# Designing a minibinder for a RusA family endonuclease

The target is an actinomycete crossover junction endodeoxyribonuclease of the RusA family, enzymes that cut four-way DNA junctions. The site considered here spans several strands, a helix and nearby loops.

Target sequence: MTDALFAAHARPLVITVLGRPAPQGSKHATLHKQSGRIVTMESSKRVKPWREAVKEATTDAIEAAGHQRLEGPVTVEIAFCFDPPKSAPKRRKIWPTTRTSGDLDKLQRAAFDALTDAGAFRDDSQVVHVTADKWHTDDPDSPLSIPGAVIALKEVAP

Starting 65-residue binder: MTREELYEELLRELREAEKDLGIKVVEVEVRKKGGRIVSVTVILKEAPKDPLAFARFLARFLERN

Folding the sequences together gives this model.
């Protein structure tokens, strides 16, 4: 499609993915006796469909941007947005600290895996700055009024 | 709205808001699955100063459409 020079000019992306974000679950390592390999397993069933949604959206964005990959240092900013619980106070802001919203580092891990799998960057070790927040969708500061995530990617100038 | 109609309307609104949002839009991508929008992506020439404020603009568009 484009020459190598065009492919080296990475464009910033802002990706909005709808659906309930899911954290990467705990993994249990098992030694596979016949191969000698360590096999890990996910403990959360929701994380696979969520990671696939992020991966698909990211893949589409990369293709629309000329099949780019971020080759240098990367900044990632993510907002994870969740519906508040039914029991939430009407007059008091509460934060998404429930087990179902998940640990922020585990939400970030699932998103990074999806971004890497989609080819946004070669390896998540390229990420030198990350900001991640959890919001309830009824918070006026939340970027989304329905469950989802907003992911901003950019290359840091050398 | 069809995906194509959403694409055209979103692109138009983003270009009208470029000065206010401090962005320069290259392309938009809207993904639908089962008749529902599942993702919206905007490809920019330069990163916005406040990406989450930019995301609120997109969310308001989606809520209207």
């Amino acid at each position: 499609m484009t020459d190598a020079l065009f492919a080296a000019h990475a464009r910033p992306l802002v990706i909005t993915v709808l659906g309930r974000p899911a954290p990467q679950g705990s993994k249990h390592a098992t030694l596979h006796k016949q191969s000698g390999r360590i096999v890990t397993m996910e403990s959360s069933k929701r994380v696979k469909p969520w990671r696939e949604a992020v991966k698909e959206a990211t893949t589409d964005a990369i293709e629309a941007a000329g099949h780019q990959r971020l080759e240098g240092p990367v900044t990632v900013e993510i907002a994870f947005c969740f519906d508040p619980p039914k029991s939430a106070p009407k007059r008091r802001k509460i934060w998404p600290t429930t087990r179902t919203s998940g640990d922020l580092d585990k939400l970030q891990r699932a998103a990074f895996d999806a971004l890497t799998d989609a080819g946004a960057f070669r390896d998540d070790s390229q990420v030198v700055h990350v900001t991640a927040d959890k919001w309830h969708t009824d918070d006026p500061d939340s970027p989304l009024s329905i469950p989802g995530a907003v992911i901003a990617l950019k290359e840091v100038a050398p | 709205m069809t995906r194509e109609e959403l694409y055209e309307e979103l692109l138009r609104e983003l270009r009208e808001a470029e000065k206010d949002l401090g962005i320069k839009v290259v392309e938009v991508e809207v993904r639908k699955k089962g008749g529902r929008i599942v993702s919206v992506t905007v490809i920019l020439k330069e990163a916005p100063k406040d990406p989450l404020a930019f995301a609120r603009f997109l969310a308001r568009f989606l809520e209207r459409n």

All structures and binding effects here come from prediction, not laboratory tests. Each trial edits the best binder so far, called the parent sequence. The starting binder has no reliable placement on the target.

## Trial 1

Rank arginine 31 to threonine, isoleucine 37 to valine, isoleucine 43 to valine and arginine 56 to lysine, together, against the parent sequence: which binds more strongly?

Result: The parent, in the prediction. Neither docks convincingly, so contacts cannot explain the difference.

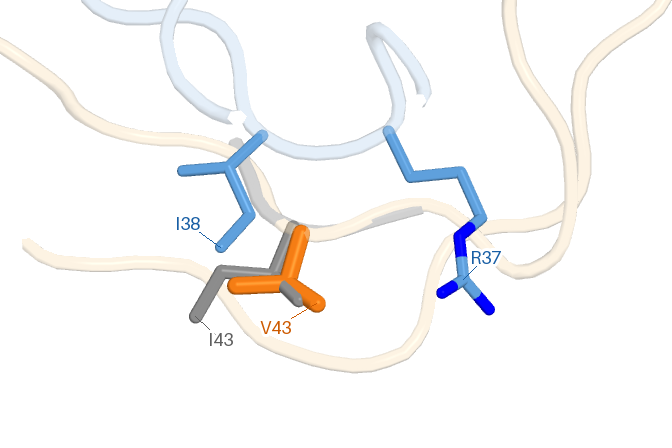
Isoleucine 43 to valine near target Arg37 and Ile38, with the old binder laid onto the new pose (old side chain gray, new orange, target residues blue). These views use one predicted model apiece and draw its polar contacts as dashes; some don't hold up in repeat predictions, and the text doesn't count them.

## Trial 2

Does arginine 56 to threonine, in the second helix, tighten binding?

Result: No, predicted binding loosens. Again there is no trustworthy pose to interpret.

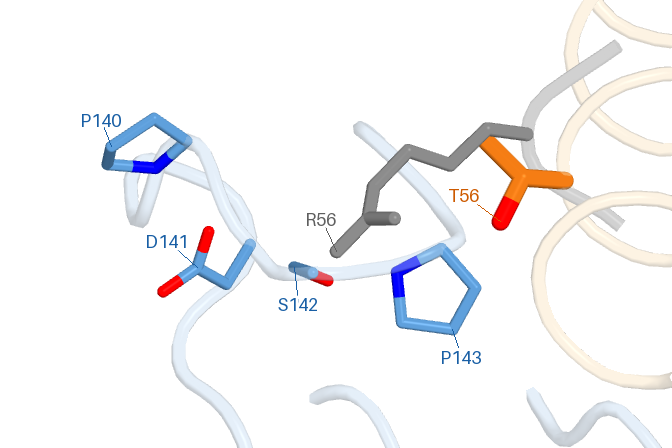
Arginine 56 to threonine beside target Pro140 to Pro143.

## Trial 3

Could you check whether lysine 33 to glutamine with phenylalanine 54 to glycine makes a stronger partner?

Result: No, a weaker one is predicted, still without a settled pose. Glycine may destabilize the binder's second helix, but that edit is not isolated.

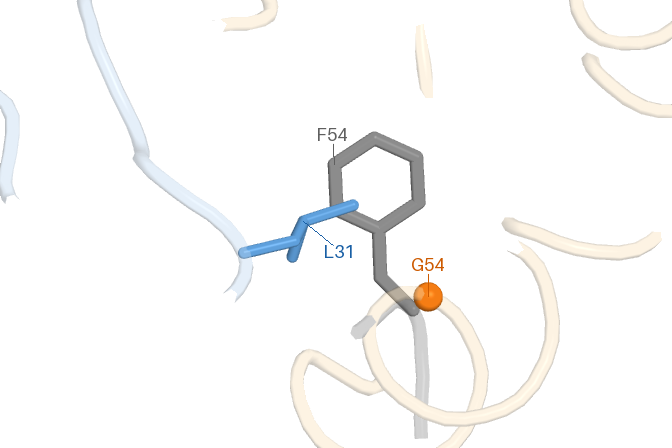
Phenylalanine 54 to glycine near target Leu31, with the old binder laid onto the new pose.

## Trial 4

Which binds more strongly, the parent or a variant with valine 40 to leucine and alanine 47 to phenylalanine?

Result: The variant is predicted stronger and becomes the parent. A credible pose emerges. Binder Leu40, in the second strand, forms a backbone hydrogen bond with target Thr16, while the binder's loop residue Phe47 rests against target Pro12, Glu77, Ala152 and Lys154. Either edit could be responsible.

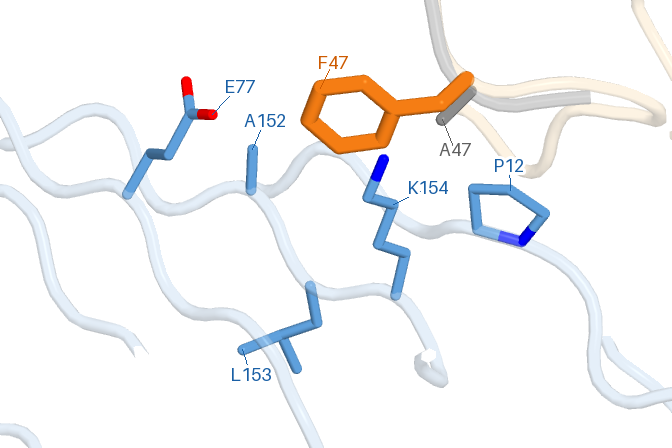
Alanine 47 to phenylalanine among target Pro12, Glu77, Ala152 and Lys154.

## Trial 5

Does alanine 59 to asparagine, in the second helix, tighten binding?

Result: Yes, predicted binding is much tighter, and the edit is kept. Alanine touched only target Leu144. Asparagine retains that contact and hydrogen-bonds to target Ser145, including its backbone. Its amide can both donate and accept hydrogen bonds, which probably suits this loop. Binder Ile43 also gains contact with target Ala64.

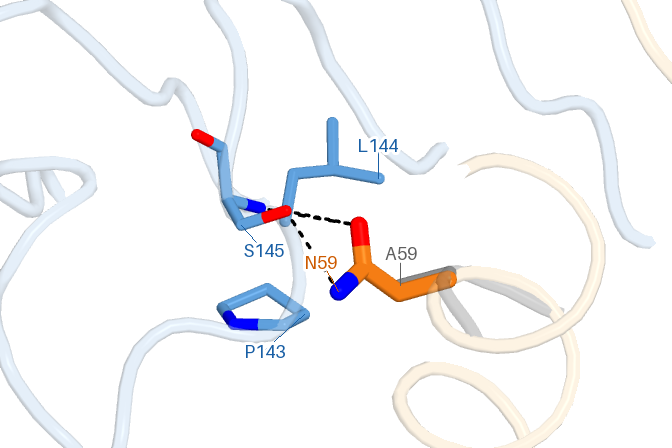
Alanine 59 to asparagine beside target Pro143, Leu144 and Ser145.

## Trial 6

Would asparagine 59 to valine give the target a stronger partner?

Result: No, a far weaker one is predicted, and the pose becomes uncertain. Valine's side chain cannot hydrogen-bond to target Ser145, a likely cause.

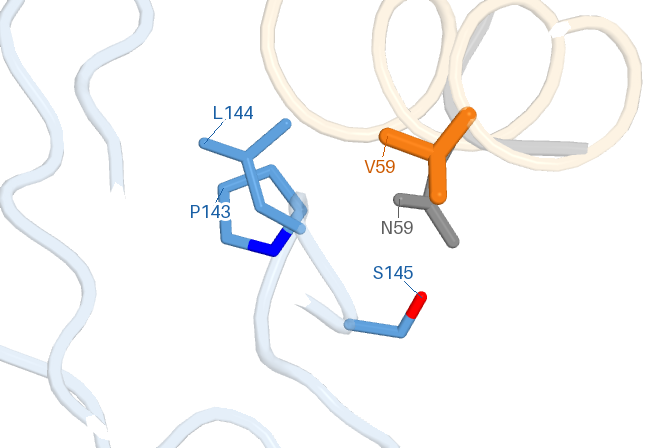
Asparagine 59 to valine beside target Pro143, Leu144 and Ser145.

## Trial 7

Rank glutamate 27 to aspartate, leucine 44 to phenylalanine, phenylalanine 47 to proline and leucine 52 to methionine, together, against the parent.

Result: The variant is predicted stronger, and all these edits carry forward. In the second helix, binder Leu52 touched only target Pro143; the longer, flexible methionine also reaches target Glu77, Ile78, Ala79 and Val150. Binder Phe44 keeps the backbone bond to target Pro12 and adds packing against Pro12 and Val14.

Binder Pro47 covers less than phenylalanine did, and Asp27 only grazes target Ala64. Elsewhere, binder Arg31 gains a salt bridge with target Glu56. Credit cannot go to any single edit.

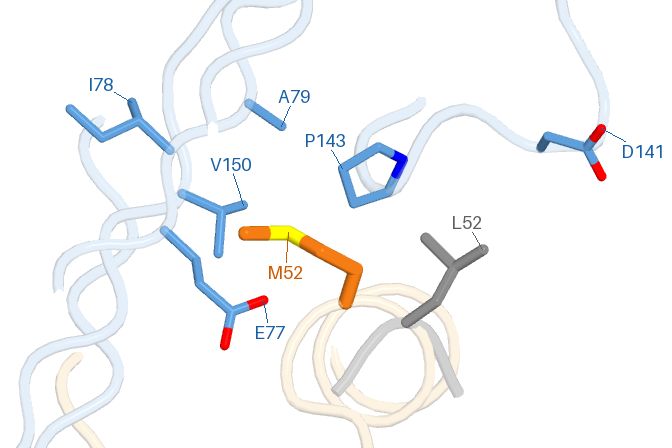
Leucine 52 to methionine among target Glu77, Ile78, Ala79, Pro143 and Val150.

## Trial 8

Does proline 51 to serine with methionine 52 to phenylalanine tighten binding?

Result: No, predicted binding is about as tight, so the parent stays. Serine trades proline's packing on target Glu77 and Ala152 for a hydrogen bond to Glu77. Phenylalanine covers the same residues as methionine, suggesting this patch accepts either large nonpolar side chain.

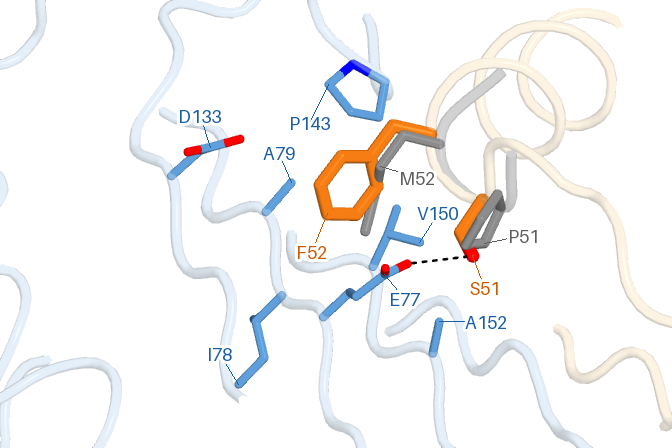
Proline 51 to serine and methionine 52 to phenylalanine near target Glu77, Pro143 and Val150.

## Trial 9

Could you check whether lysine 33 to histidine, in the first strand, makes a stronger partner?

Result: No, an equivalent one is predicted, and the parent stays. Lysine's salt bridge with target Glu56 disappears without replacement, so it seems to contribute little.

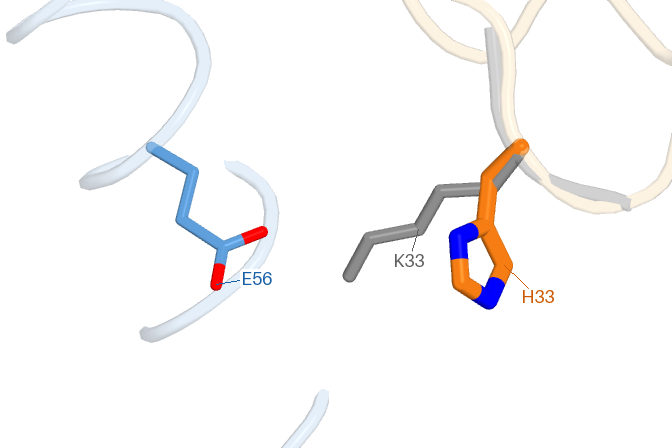
Lysine 33 to histidine near target Glu56.

## Trial 10

Which binds more strongly, the parent or a variant with aspartate 27 to glutamate and asparagine 59 to valine?

Result: The parent, as modelled. Glutamate regains packing on target Ala64, and valine touches target Leu144 but loses the hydrogen bonds to Ser145. Given trial 6, valine is the likelier cause.

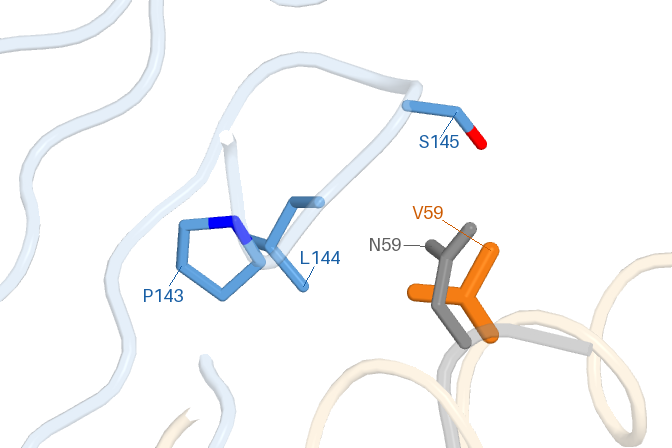
Asparagine 59 to valine beside target Pro143, Leu144 and Ser145.

## Trial 11

Does lysine 33 to aspartate tighten binding?

Result: No, predicted binding is about the same, and the parent stays. Aspartate makes no lasting contact. Even reversing the charge is tolerated, perhaps because binder Arg31 already pairs with target Glu56.

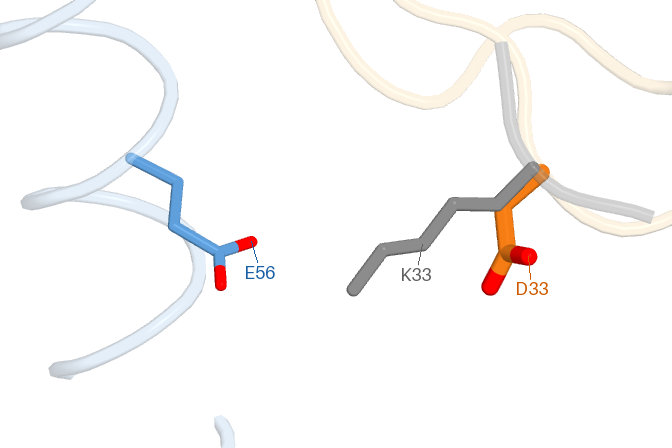
Lysine 33 to aspartate near target Glu56.

## Trial 12

Would proline 47 to phenylalanine, methionine 52 to glutamate, asparagine 59 to threonine and glutamate 63 to leucine together make a stronger partner?

Result: No, a far weaker one is predicted, in a different pose. Binder Phe47 now meets target Lys27 and Thr40, while binder Glu52 and Leu63 find no steady partner. The hydrogen bonds from binder positions 59 and 63 to target Ser145 vanish. Losing these and methionine's packing together plausibly dislodges the helix.

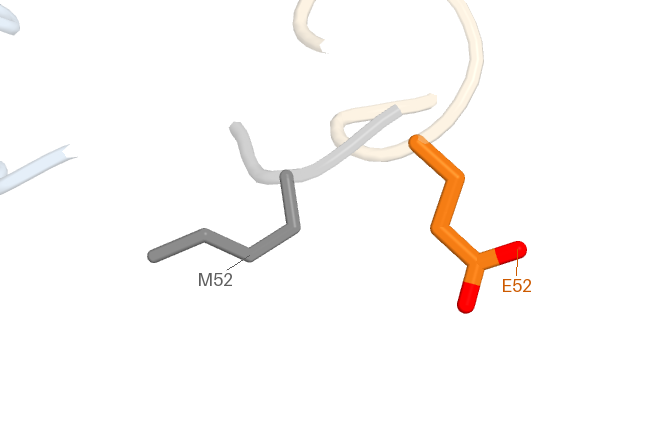
Methionine 52 to glutamate, with the old binder laid onto the new pose and no target residue close enough to draw.

## Trial 13

Rank valine 42 to leucine, phenylalanine 44 to glutamine, methionine 52 to glutamate and arginine 56 to glutamine, together, against the parent.

Result: The parent is predicted far stronger, and the variant has no dependable pose. Glutamate would bring negative charge to a largely nonpolar patch beside target Glu77, though the other edits may matter as much.

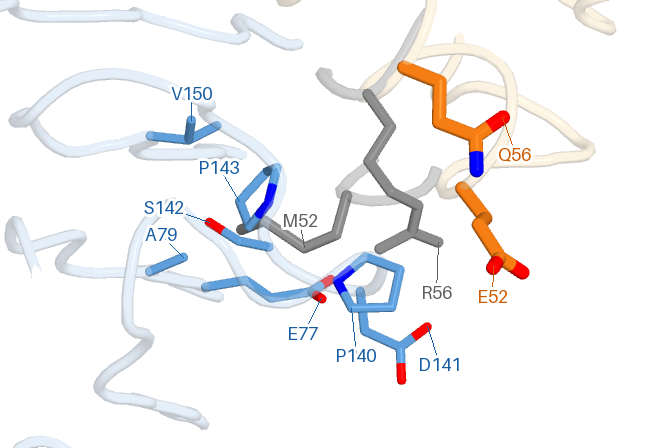
Methionine 52 to glutamate and arginine 56 to glutamine near target Glu77, Asp141 and Pro143, with the variant laid onto the earlier pose.

## Trial 14

Does phenylalanine 44 to tyrosine, in the second strand, tighten binding?

Result: No, predicted binding is much looser, with no clear pose. Phenylalanine lay against target Pro12 and Val14, where an added hydroxyl may lack room or a polar partner.

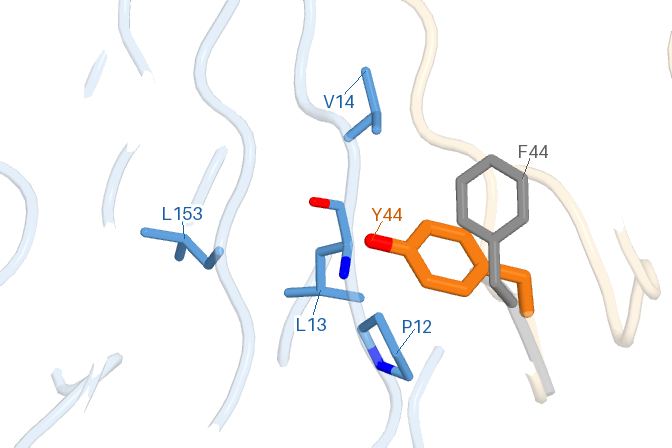
Phenylalanine 44 to tyrosine near target Pro12 and Val14, with the variant laid onto the earlier pose.

## Trial 15

Could you check whether aspartate 27 to histidine, proline 48 to asparagine, phenylalanine 54 to leucine and glutamate 63 to aspartate together make a stronger partner?

Result: No, a weaker one is predicted. Binder His27 packs against target Ala64, Leu54 still touches target Val14, and Asp63 still bonds to target Ser145. Binder Asn48 loses proline's light touch on target Pro12 and Val14. These modest shifts reveal no clear cause.

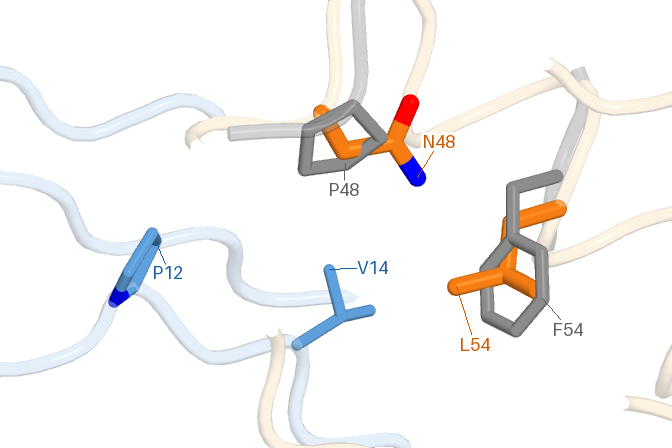
Phenylalanine 54 to leucine and proline 48 to asparagine near target Pro12 and Val14.

## Trial 16

Which binds more strongly, the parent or the arginine 56 to glutamate variant?

Result: The parent, by a large predicted margin; the variant's placement is uncertain. Arginine lay along target Asp141, Ser142 and Pro143, hydrogen-bonding to the Asp141 backbone. Glutamate is shorter, cannot donate that bond and may be repelled by the aspartate.

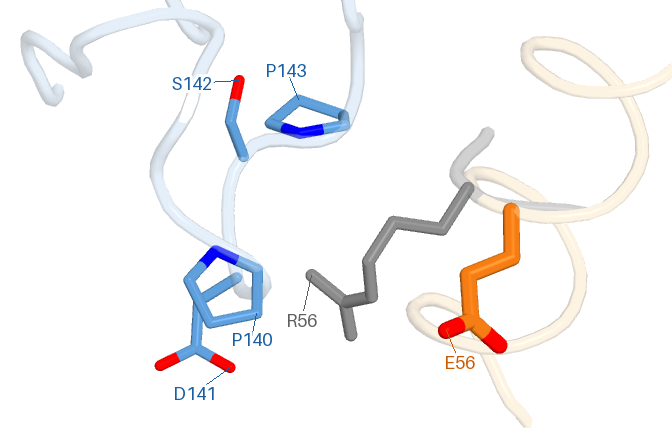
Arginine 56 to glutamate beside target Pro140 to Pro143, with the variant laid onto the earlier pose.

## Trial 17

Do valine 26 to alanine, proline 47 to valine, asparagine 59 to phenylalanine and glutamate 63 to histidine together tighten binding?

Result: No, predicted binding is much looser. Binder Ala26 still touches target Arg11, but Val47 loses target Lys154. Binder Phe59 spreads over target Leu144, Ser145 and Ile146, yet neither it nor His63 hydrogen-bonds to Ser145. Extra packing apparently fails to replace those bonds.

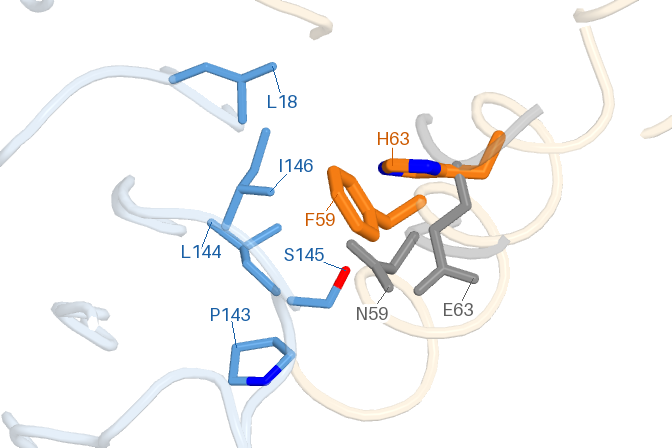
Asparagine 59 to phenylalanine and glutamate 63 to histidine near target Leu144, Ser145 and Ile146.

## Trial 18

Would phenylalanine 44 to isoleucine give the target a stronger partner?

Result: No, a far weaker one is predicted. Isoleucine keeps the backbone bond and packing with target Pro12 but misses Val14, and binder Pro51 loses target Glu77. A flat ring probably fits better than this shorter, branched side chain.

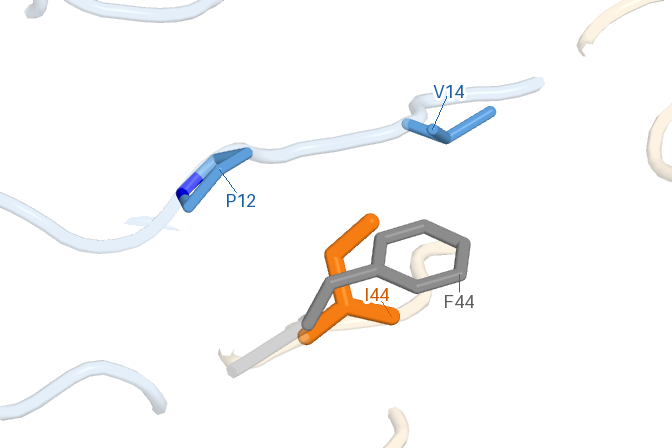
Phenylalanine 44 to isoleucine beside target Pro12 and Val14.

## What this target wants

The best design comes from trial 7 and retains Leu40 and Asn59 from trials 4 and 5. It has a confidently modelled interface and is predicted to bind far better than the start.

Final sequence: MTREELYEELLRELREAEKDLGIKVVDVEVRKKGGRIVSLTVIFKEPPKDPMAFARFLNRFLERN

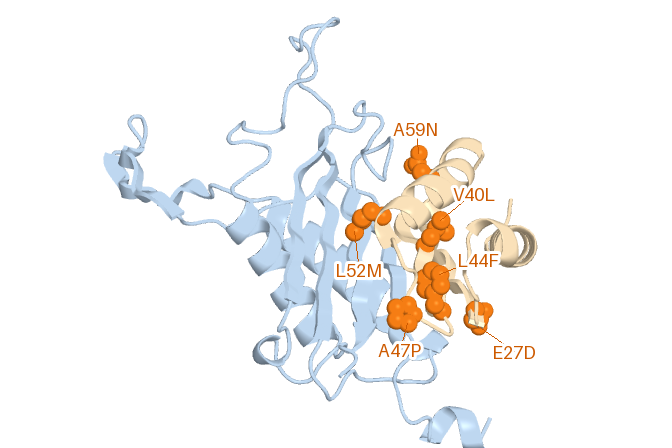
The final complex, with the target pale blue, the binder pale orange and side chains that differ from the start as orange spheres.

The predictions favor a binder strand whose positions 38, 40, 42 and 44 pair through their backbones with target Leu18, Thr16, Val14 and Pro12. Position 44 does best with a plain phenylalanine ring.

On the binder's second helix, they favor methionine or possibly phenylalanine at 52 for the patch around target Ala79 and Val150, arginine at 56 along target Asp141 to Pro143, and asparagine at 59 to hydrogen-bond with target Ser145. An acidic residue at 63 also reaches that serine, though it is never tested alone. Binder position 33 tolerates either charge.

The predictions disfavor tyrosine or isoleucine at binder position 44, glutamate at 56, nonpolar residues at 59 and, on evidence from combined edits only, glutamate at 52.